Editing an antibody Fv against HypA

The surface this antibody covers is mostly helical, with exposed methionine, phenylalanine and isoleucine side chains bordered by acidic residues and loops. It belongs to the hydrogenase maturation factor HypA from an unclassified Candidatus Margulisiibacteriota. All structures and binding outcomes here were computed, not measured.

Target sequence: MLINESTVMHEMSIAQNIMDLCLEEGKKAKAEKIIKINIRIGRLTGIVSDSLTFCFDIMKEGTIADNAEMMIITNPVRLRCKKCETEYVVDDLPWMCANCDSLRYSIISGNEFYIESIELE

Starting Fv: VH: QVQLVESGPALVKPTQTLTLTCSFSGFSLTEKFIFVSWIRQPPGKALEWLALIASKDSKRYSSSLKTRLTISKDTSKSQVVLTMTNMDPVDTATYYCARTKYDLDDGTGAIDLWGRGTLVTVSS VL: QPVLTQPPSASGTPGQRVTISCSGSSSNIGVFSVSWYQQVPGTAPKLLIYGNSNRPSGVPDRFSGSKSATSASLAISGLQSEDEADYYCAASDRDVVFSAVFGGGTKLTVL

Co-folded model of the target and the binder:
């Protein structure tokens, strides 16, 4: 389940989009409750997970998600070296190839944001 | 009459725990995105946000002070309680209880109602 | 220590227009709306502007606000002696959504 988002969106708008998607899926499945929502967020999105969870916890009140737990996993920045094609994960700058020290890269992941799974009852 | 009134000690000794109570009327914390917040202002200095509490016991704390702060509510009494541990003379300030309202559609929010404030002095 | 930057003082004569600036960053004003508070010495702050430019009921239309990028401005037209007060800008921050970060305040003197 993919969440389409703008780089200018803040955590309140993102939480509303997640809520709408989760409630829609619960309705389709005729679920009585949403138990857990597993979210993947790339580090390059700049989304603050704690703020996102706070917004969701307020919005879920009085819905079938009222007792749902939002679980967020932050995906690392994964690069591919343009010189040697090695794929590597980076934390902090500078981003250098783990094999050949090249500073030239393409981004494999780190900008994604999606619902990985929803647990229903 | 919508209002908030702070109560608590005017004088606290260093290392003691401060307990402040906010009694509010004319609105309810059962509404989403209506919060009770605490803000302080040292004499002659700027406002500093401390904490908030929302409808379902959701809470937020100042990053720099979160290890010293606890906020709670008693909905049956329309009260919010703030505790702050290990008080120091630099914590001398007027402490305000306030209502914060946010509009979900556009993310606008503000502190639209303030209590009168209560001065807390931390002596040496 | 204030997160948002305001000039420490401003002044004007009755009838003039005065502006007060507020400078922030992409983590606060760049993402969240700005509110302004008026504080008469010895009293609690009062909401003056919210949502960048909206006036709550009871605030005269001579007070106006605007925002551009990571900065905001409060304008007071037709300055009156009772406008002498401290003025604070505020916005939330991405690190603690629904918190408030404040400017250092601007003392407005009416000459």
């Amino acid at each position: 389940m993919l969440i389409n988002e703008s780089t200018v969106m803040h955590e309140m708008s993102i939480a509303q989009n997640i809520m709408d998607l989760c409630l829609e899926e619960g309705k389709k499945a005729k679920a009585e409750k949403i138990i857990k929502i597993n979210i993947r967020i790339g580090r390059l999105t700049g989304i603050v997970s704690d703020s996102l969870t706070f917004c969701f916890d307020i919005m879920k009140e009085g819905t079938i998600a009222d007792n749902a737990e939002m679980m967020i996993i932050t995906n690392p920045v994964r690069l591919r070296c343009k010189k040697c094609e090695t794929e590597y994960v980076v934390d902090d700058l500078p981003w250098m190839c783990a094999n050949c020290d090249s500073l030239r890269y393409s981004i494999i992941s780190g900008n994604e944001f999606y619902i990985e799974s929803i647990e229903l009852e | 009459q919508v209002q908030l009134v702070e109560s608590g000690p005017a004088l606290v000794k260093p290392t003691q725990t401060l307990t402040l109570t906010c009694s509010f009327s004319g609105f309810s914390l059962t509404e989403k995105f209506i919060f009770v917040s605490w803000i302080r202002q040292p004499p002659g200095k700027a406002l500093e946000w401390l904490a908030l509490i929302a409808s379902k016991d959701s809470k937020r704390y100042s990053s720099s002070l979160k290890t010293r702060l606890t906020i709670s509510k008693d909905t049956s009494k329309s009260q919010v309680v703030l505790t702050m541990t290990n008080m120091d003379p630099v914590d001398t300030a007027t402490y305000y209880c306030a209502r914060t309202k946010y509009d979900l559609d556009d993310g606008t929010g503000a502190i639209d109602l303030w209590g009168r404030g209560t001065l807390v002095t931390v002596s040496s | 220590q204030p997160v948002l930057t305001q000039p420490p003082s401003a002044s004007g004569t009755p009838g003039q227009r005065v502006t007060i600036s507020c400078s922030g960053s992409s983590s606060n004003i760049g993402v969240f709306s700005v509110s302004w508070y008026q504080q008469v010495p010895g009293t609690a702050p009062k909401l003056l502007i919210y949502g960048n430019s909206n006036r709550p009921s009871g605030v005269p239309d001579r007070f106006s606000g605007s925002k551009s990028a990571t900065s905001a401005s409060l304008a007071i037209s037709g300055l009156q002696s009772e406008d002498e007060a401290d003025y604070y800008c505020a916005a939330s921050d991405r690190d603690v959504v629904f918190s408030a970060v404040f400017g250092g305040g601007t003392k407005l003197t009416v000459l």

Binder residues carry H: or L: for the heavy or light chain, and target residues have no prefix. Numbering is sequential along each chain, without an antibody scheme.

The first trial was H:Lys59→Phe in CDR-H2, where the lysine only grazed Phe54. Should this edit be made, the prediction ran, recognition of HypA would continue essentially unaltered. The phenylalanine also just grazed Phe54, and H:Arg60 lost its hydrogen bond to Ser51. The position was probably too peripheral for a ring to help, and the edit was not kept.

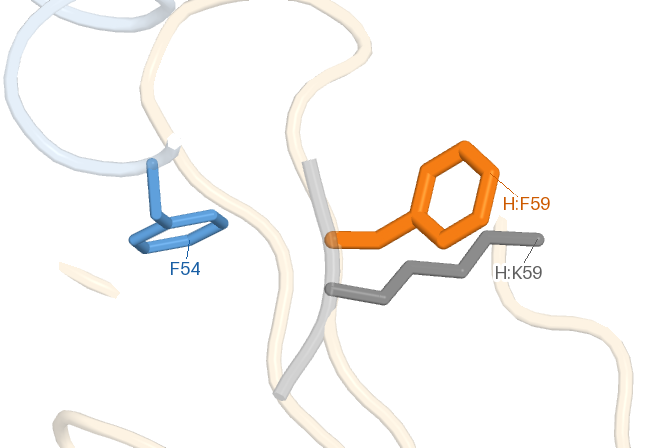
H:Lys59→Phe beside Phe54, with the old side chain gray, the new one orange and target residues blue. Dashes in these pictures mark polar contacts in a single prediction; the discussion ignores those that don't recur across predictions.

Next the binder was changed by H:Phe33→Trp, at a CDR-H1 residue resting on Ile58 and Met59. What followed for predicted binding was no net effect. The larger ring also reached Met12, but H:Arg60 lost its salt bridge to Asp50 and L:Arg94 its hydrogen bond to the Gly46 backbone. Gains and losses may have cancelled, so phenylalanine stayed.

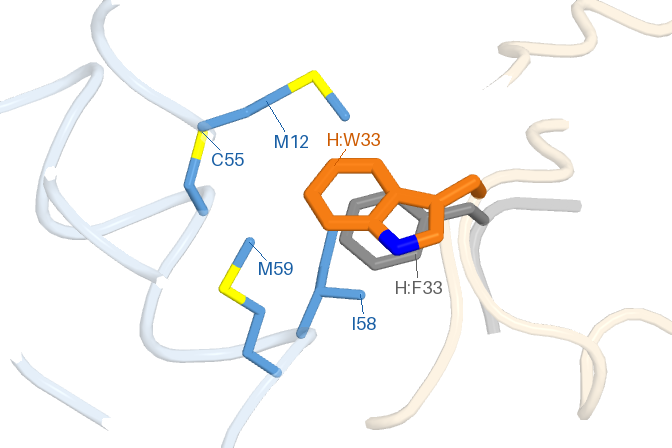
H:Phe33→Trp among Met12, Cys55, Ile58 and Met59.

L:Asp95→Thr altered a CDR-L3 residue that brushed Ser51. Swapping it in left an about equally good predicted binder. Threonine made only glancing contact with Val48 and Ser51, while L:Arg94 let go of Gly46. Neither side chain seemed to contribute much, and the edit was dropped.

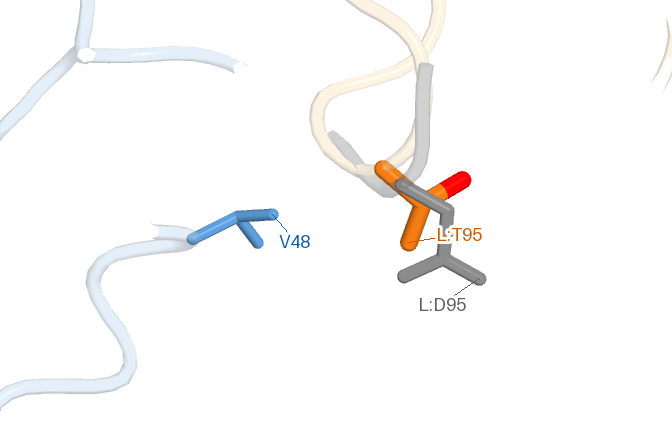
L:Asp95→Thr near Val48.

H:Arg60→Tyr replaced a CDR-H2 arginine that formed a salt bridge with Asp50, hydrogen-bonded to Ser51 and lay against Phe54. Put simply, the edit was predicted to make the binder stick far less tightly, and it was discarded. No reliable bound arrangement emerged, so the new contacts were unknown. A rigid, neutral ring may have fitted poorly where a flexible, charged chain had been.

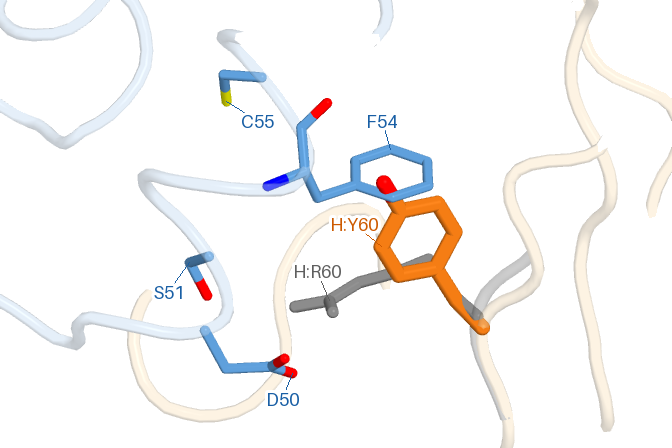
H:Arg60→Tyr laid onto the earlier pose, with Asp50, Ser51, Phe54 and Cys55.

H:Lys32→Trp and H:Phe35→Trp came together in CDR-H1. The lysine lay along Ile58 and Glu61 and hydrogen-bonded to the backbones of Met59 and Glu61, while the phenylalanine touched Ile58. With both edits made, recognition was expected to deteriorate sharply. The variant could not be placed with confidence, and neither edit was kept. Crowding and lost hydrogen bonds were both plausible, but the trial could not apportion blame.

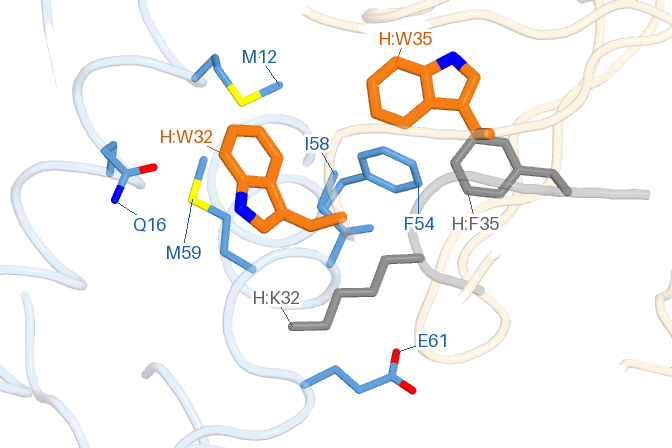
H:Lys32→Trp and H:Phe35→Trp with surrounding residues including Phe54, Ile58, Met59 and Glu61.

The binder was then changed by L:Arg94→Ile in CDR-L3. The arginine formed a salt bridge with Glu11, hydrogen-bonded to the Gly46 backbone and used its own backbone to bond with Ser51. Little change in computed binding followed. Isoleucine held no lasting contact, and the heavy chain's contacts shifted: H:Ala54 met Phe54 and Ile58, H:Ser55 traded its Glu61 hydrogen bond for packing, and H:Lys32 lost some hold on Met59 and Glu61. The new packing perhaps compensated. The starting Fv remained the best design so far.

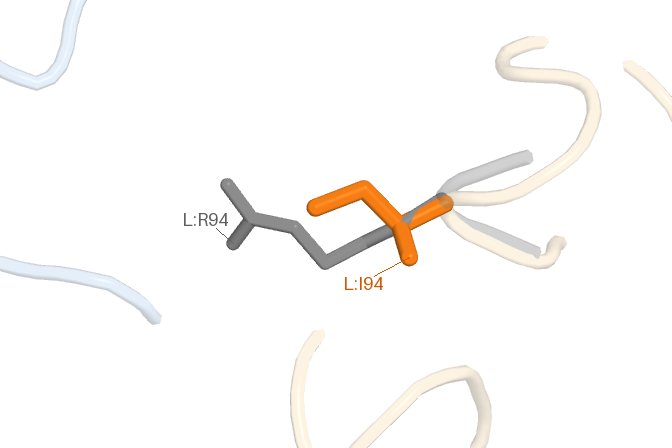
L:Arg94→Ile, with the old binder laid onto the new pose.

The next trial paired H:Lys56→Arg in CDR-H2 with L:Phe32→Tyr in CDR-L1. The lysine leaned on Glu61 and held Asp66 through a salt bridge and a hydrogen bond to its backbone, while the phenylalanine skimmed His10. Swapping in both gave a stronger predicted binder, and both were carried forward.

Arginine kept the lysine's contacts and added a salt bridge to Glu61, plausibly because its broad guanidinium group can span neighbouring acids. Tyrosine settled against His10 and hydrogen-bonded to Glu11. Elsewhere, L:Val97 gained Phe54 and Cys55, and H:Arg60 lost its Asp50 salt bridge. Either edit, or both, could have supplied the gain.

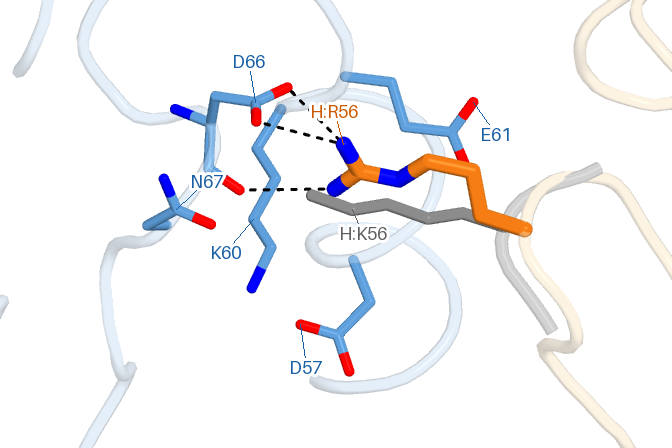
H:Lys56→Arg with Asp57, Lys60, Glu61, Asp66 and Asn67.

H:Leu104→Gln changed a CDR-H3 residue sitting against Met12. In short, the modelled binder stuck about as well as the best design so far. Glutamine kept Met12 and hydrogen-bonded to Gln16, but L:Arg94 lost its bond to Gly46, and L:Val97 its Ser51 bond and Phe54 packing. The new polar contact apparently did no more than offset these losses, and leucine stayed.

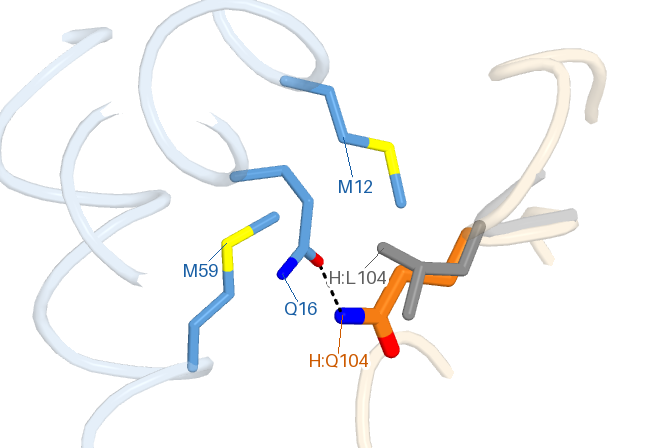
H:Leu104→Gln with Met12, Gln16 and Met59, the old binder laid onto the new pose.

H:Lys32→Leu was tried alone, replacing the lysine that lay across Ile58, Met59 and Glu61 and bonded to the Met59 and Glu61 backbones. Should leucine go here, the calculation indicated, recognition would deteriorate greatly. There was no trustworthy pose to inspect, and lysine was retained. A leucine side chain cannot donate hydrogen bonds, which suggests that the lysine's amino group mattered at this helix end, where backbone carbonyls tend to be exposed.

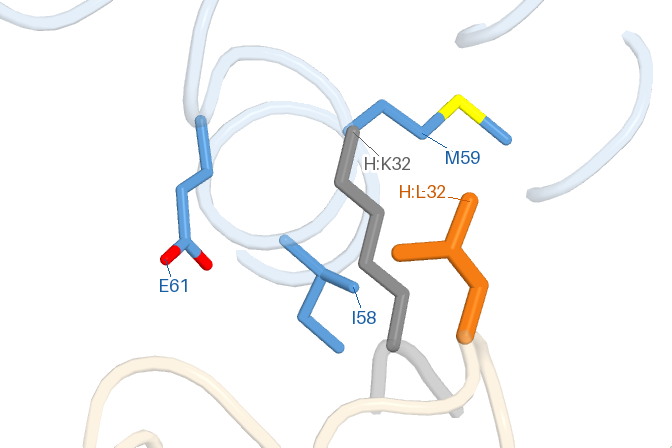
H:Lys32→Leu with Ile58, Met59 and Glu61.

The binder was next changed by H:Arg60→Gln and L:Tyr32→His. At this stage the arginine touched Phe54 and bonded to the Asp50 backbone, while the tyrosine engaged His10 and Glu11. The predicted result was no net effect, and neither edit was adopted. Glutamine kept Phe54, histidine touched Met9 instead, H:Ala54 gained Ile58, and L:Val97 lost its Ser51 bond and Cys55 contact. Charge at H:60 thus looked dispensable in this pairing, so tyrosine's earlier failure there may have owed more to shape.

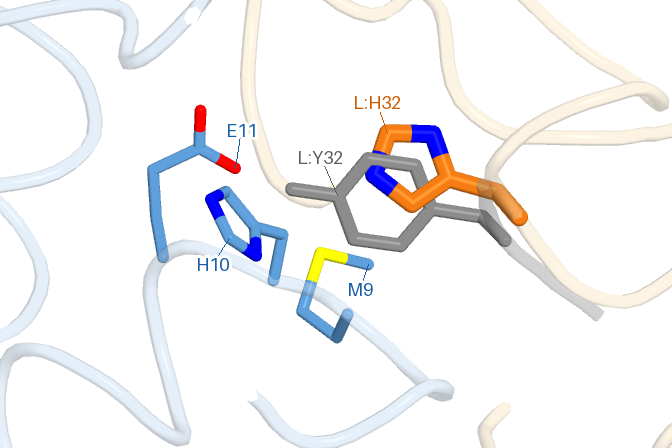
L:Tyr32→His with Met9, His10 and Glu11.

H:Asp103→Asn neutralised a CDR-H3 residue that scarcely reached Met12. Swapping it in left a stronger predicted binder, which became the best design so far. Asparagine was equally marginal at Met12, and H:Arg56 lost its bond to the Asp66 backbone, so the contacts did not explain the gain. Removing a negative charge near an acidic surface was one possible reason.

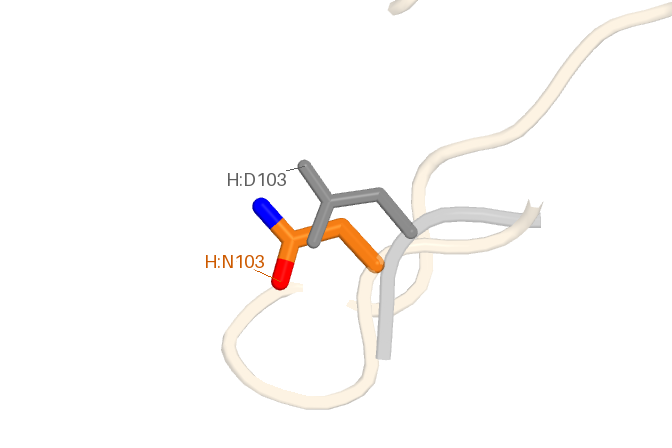
H:Asp103→Asn in close-up.

H:Lys59→Val returned to the lysine at the fringe of Phe54. Put simply, the binder was expected to stick much as before. Valine hardly met Phe54 either, although H:Arg56 regained its bond to the Asp66 backbone. As with phenylalanine, the position seemed to matter little, and lysine stayed.

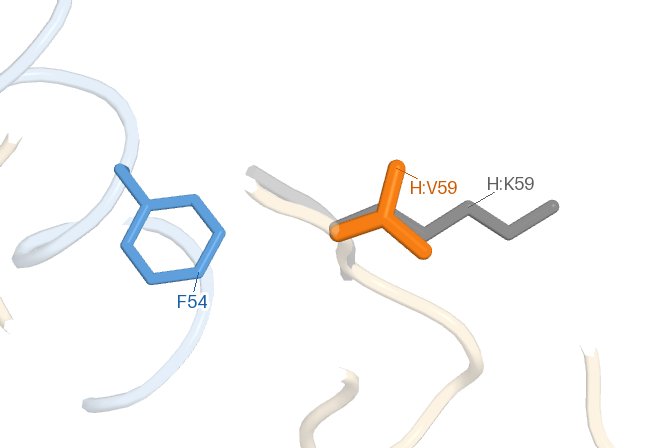
H:Lys59→Val beside Phe54.

H:Asn103→Leu was combined with L:Arg94→Gly. The asparagine only brushed Met12, whereas the arginine lay against Glu11 and Val48, formed a salt bridge with Glu11 and bonded to Gly46 and Ser51. Should both be made, recognition was predicted to fall steeply, so the pair was rejected. Leucine still only brushed Met12, glycine grazed Val48, and L:Val31 and L:Val97 lost His10 and Cys55 respectively. Since isoleucine had been tolerated at L:94, the missing salt bridge was a doubtful explanation by itself. Glycine may have loosened the loop, or leucine may have suited H:103 poorly.

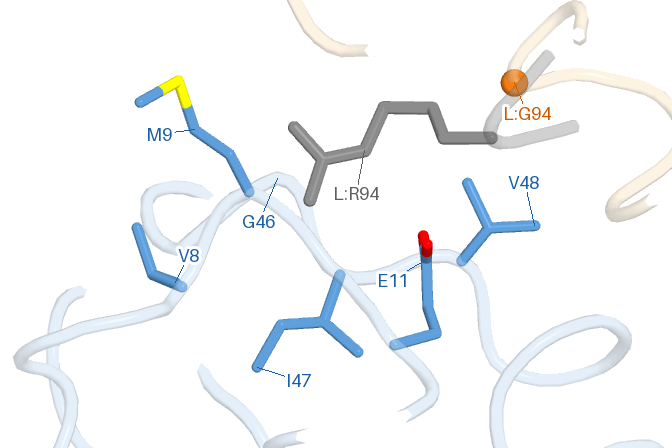
L:Arg94→Gly with nearby residues including Met9, Glu11, Gly46 and Val48.

The binder was then changed by H:Ser58→Arg, where the small CDR-H2 serine touched Phe54. What followed was enhanced predicted binding, and the edit was kept. Arginine retained Phe54, lay along Asp57, hydrogen-bonded to its backbone and formed a salt bridge with Glu61. H:Arg60 recovered its Asp50 salt bridge, while H:Lys32 lost its packing on Met59. The long side chain probably helped by reaching from the hydrophobic patch to its acidic rim.

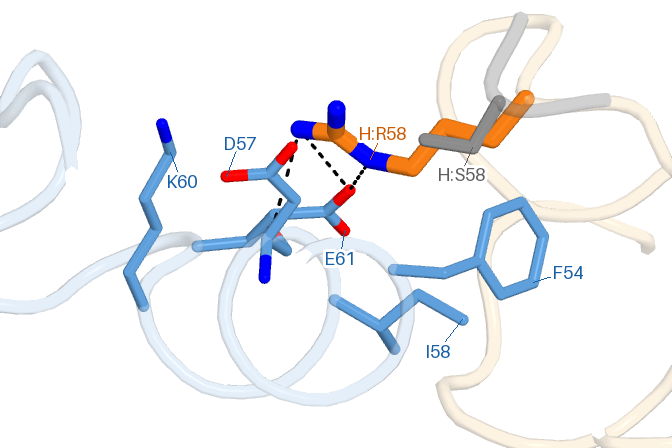
H:Ser58→Arg with Phe54, Asp57, Ile58, Lys60 and Glu61.

The best design overall carried H:Lys56→Arg, H:Ser58→Arg, H:Asp103→Asn and L:Phe32→Tyr. It was predicted to bind far better than the starting Fv, with a confidently modelled interface.

Final Fv: VH: QVQLVESGPALVKPTQTLTLTCSFSGFSLTEKFIFVSWIRQPPGKALEWLALIASRDRKRYSSSLKTRLTISKDTSKSQVVLTMTNMDPVDTATYYCARTKYNLDDGTGAIDLWGRGTLVTVSS VL: QPVLTQPPSASGTPGQRVTISCSGSSSNIGVYSVSWYQQVPGTAPKLLIYGNSNRPSGVPDRFSGSKSATSASLAISGLQSEDEADYYCAASDRDVVFSAVFGGGTKLTVL

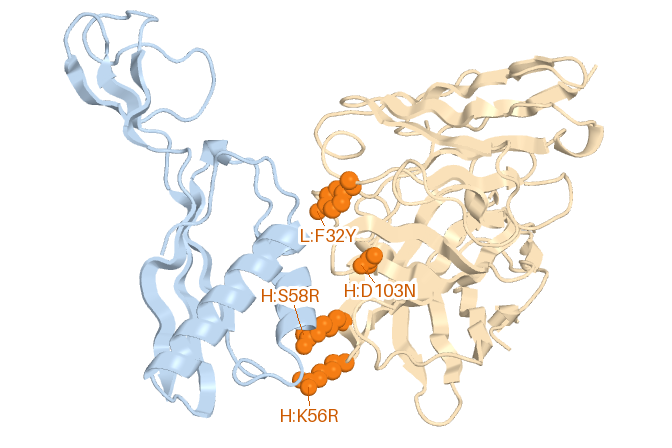
The final complex, with HypA pale blue, the binder pale orange and the side chains that differ from the start as orange spheres.

Against this target, the predictions favored a hydrophobic centre ringed by positive charges and hydrogen-bond donors. H:Phe33, H:Phe35, H:Tyr102, H:Leu104, L:Val97 and L:Phe98 covered the patch formed by Met12, Phe54, Cys55, Ile58 and Met59. Around it, the preferred design had lysine at H:32 for the Met59 and Glu61 backbones, arginines at H:56 and H:58 for the rim at Asp57, Glu61 and Asp66, and asparagine in place of aspartate at H:103. H:60 seemed to need a flexible polar side chain beside Phe54. L:Tyr32 and L:Arg94 served Glu11, although each was replaced in one trial without a clear predicted cost.

The predictions argued against leucine at H:32, tyrosine at H:60, paired tryptophans at H:32 and H:35, and glycine at L:94 combined with leucine at H:103. A larger ring at H:33 or a hydrophobic side chain at H:59 brought no predicted benefit, and the gains came from polar edits around the hydrophobic centre.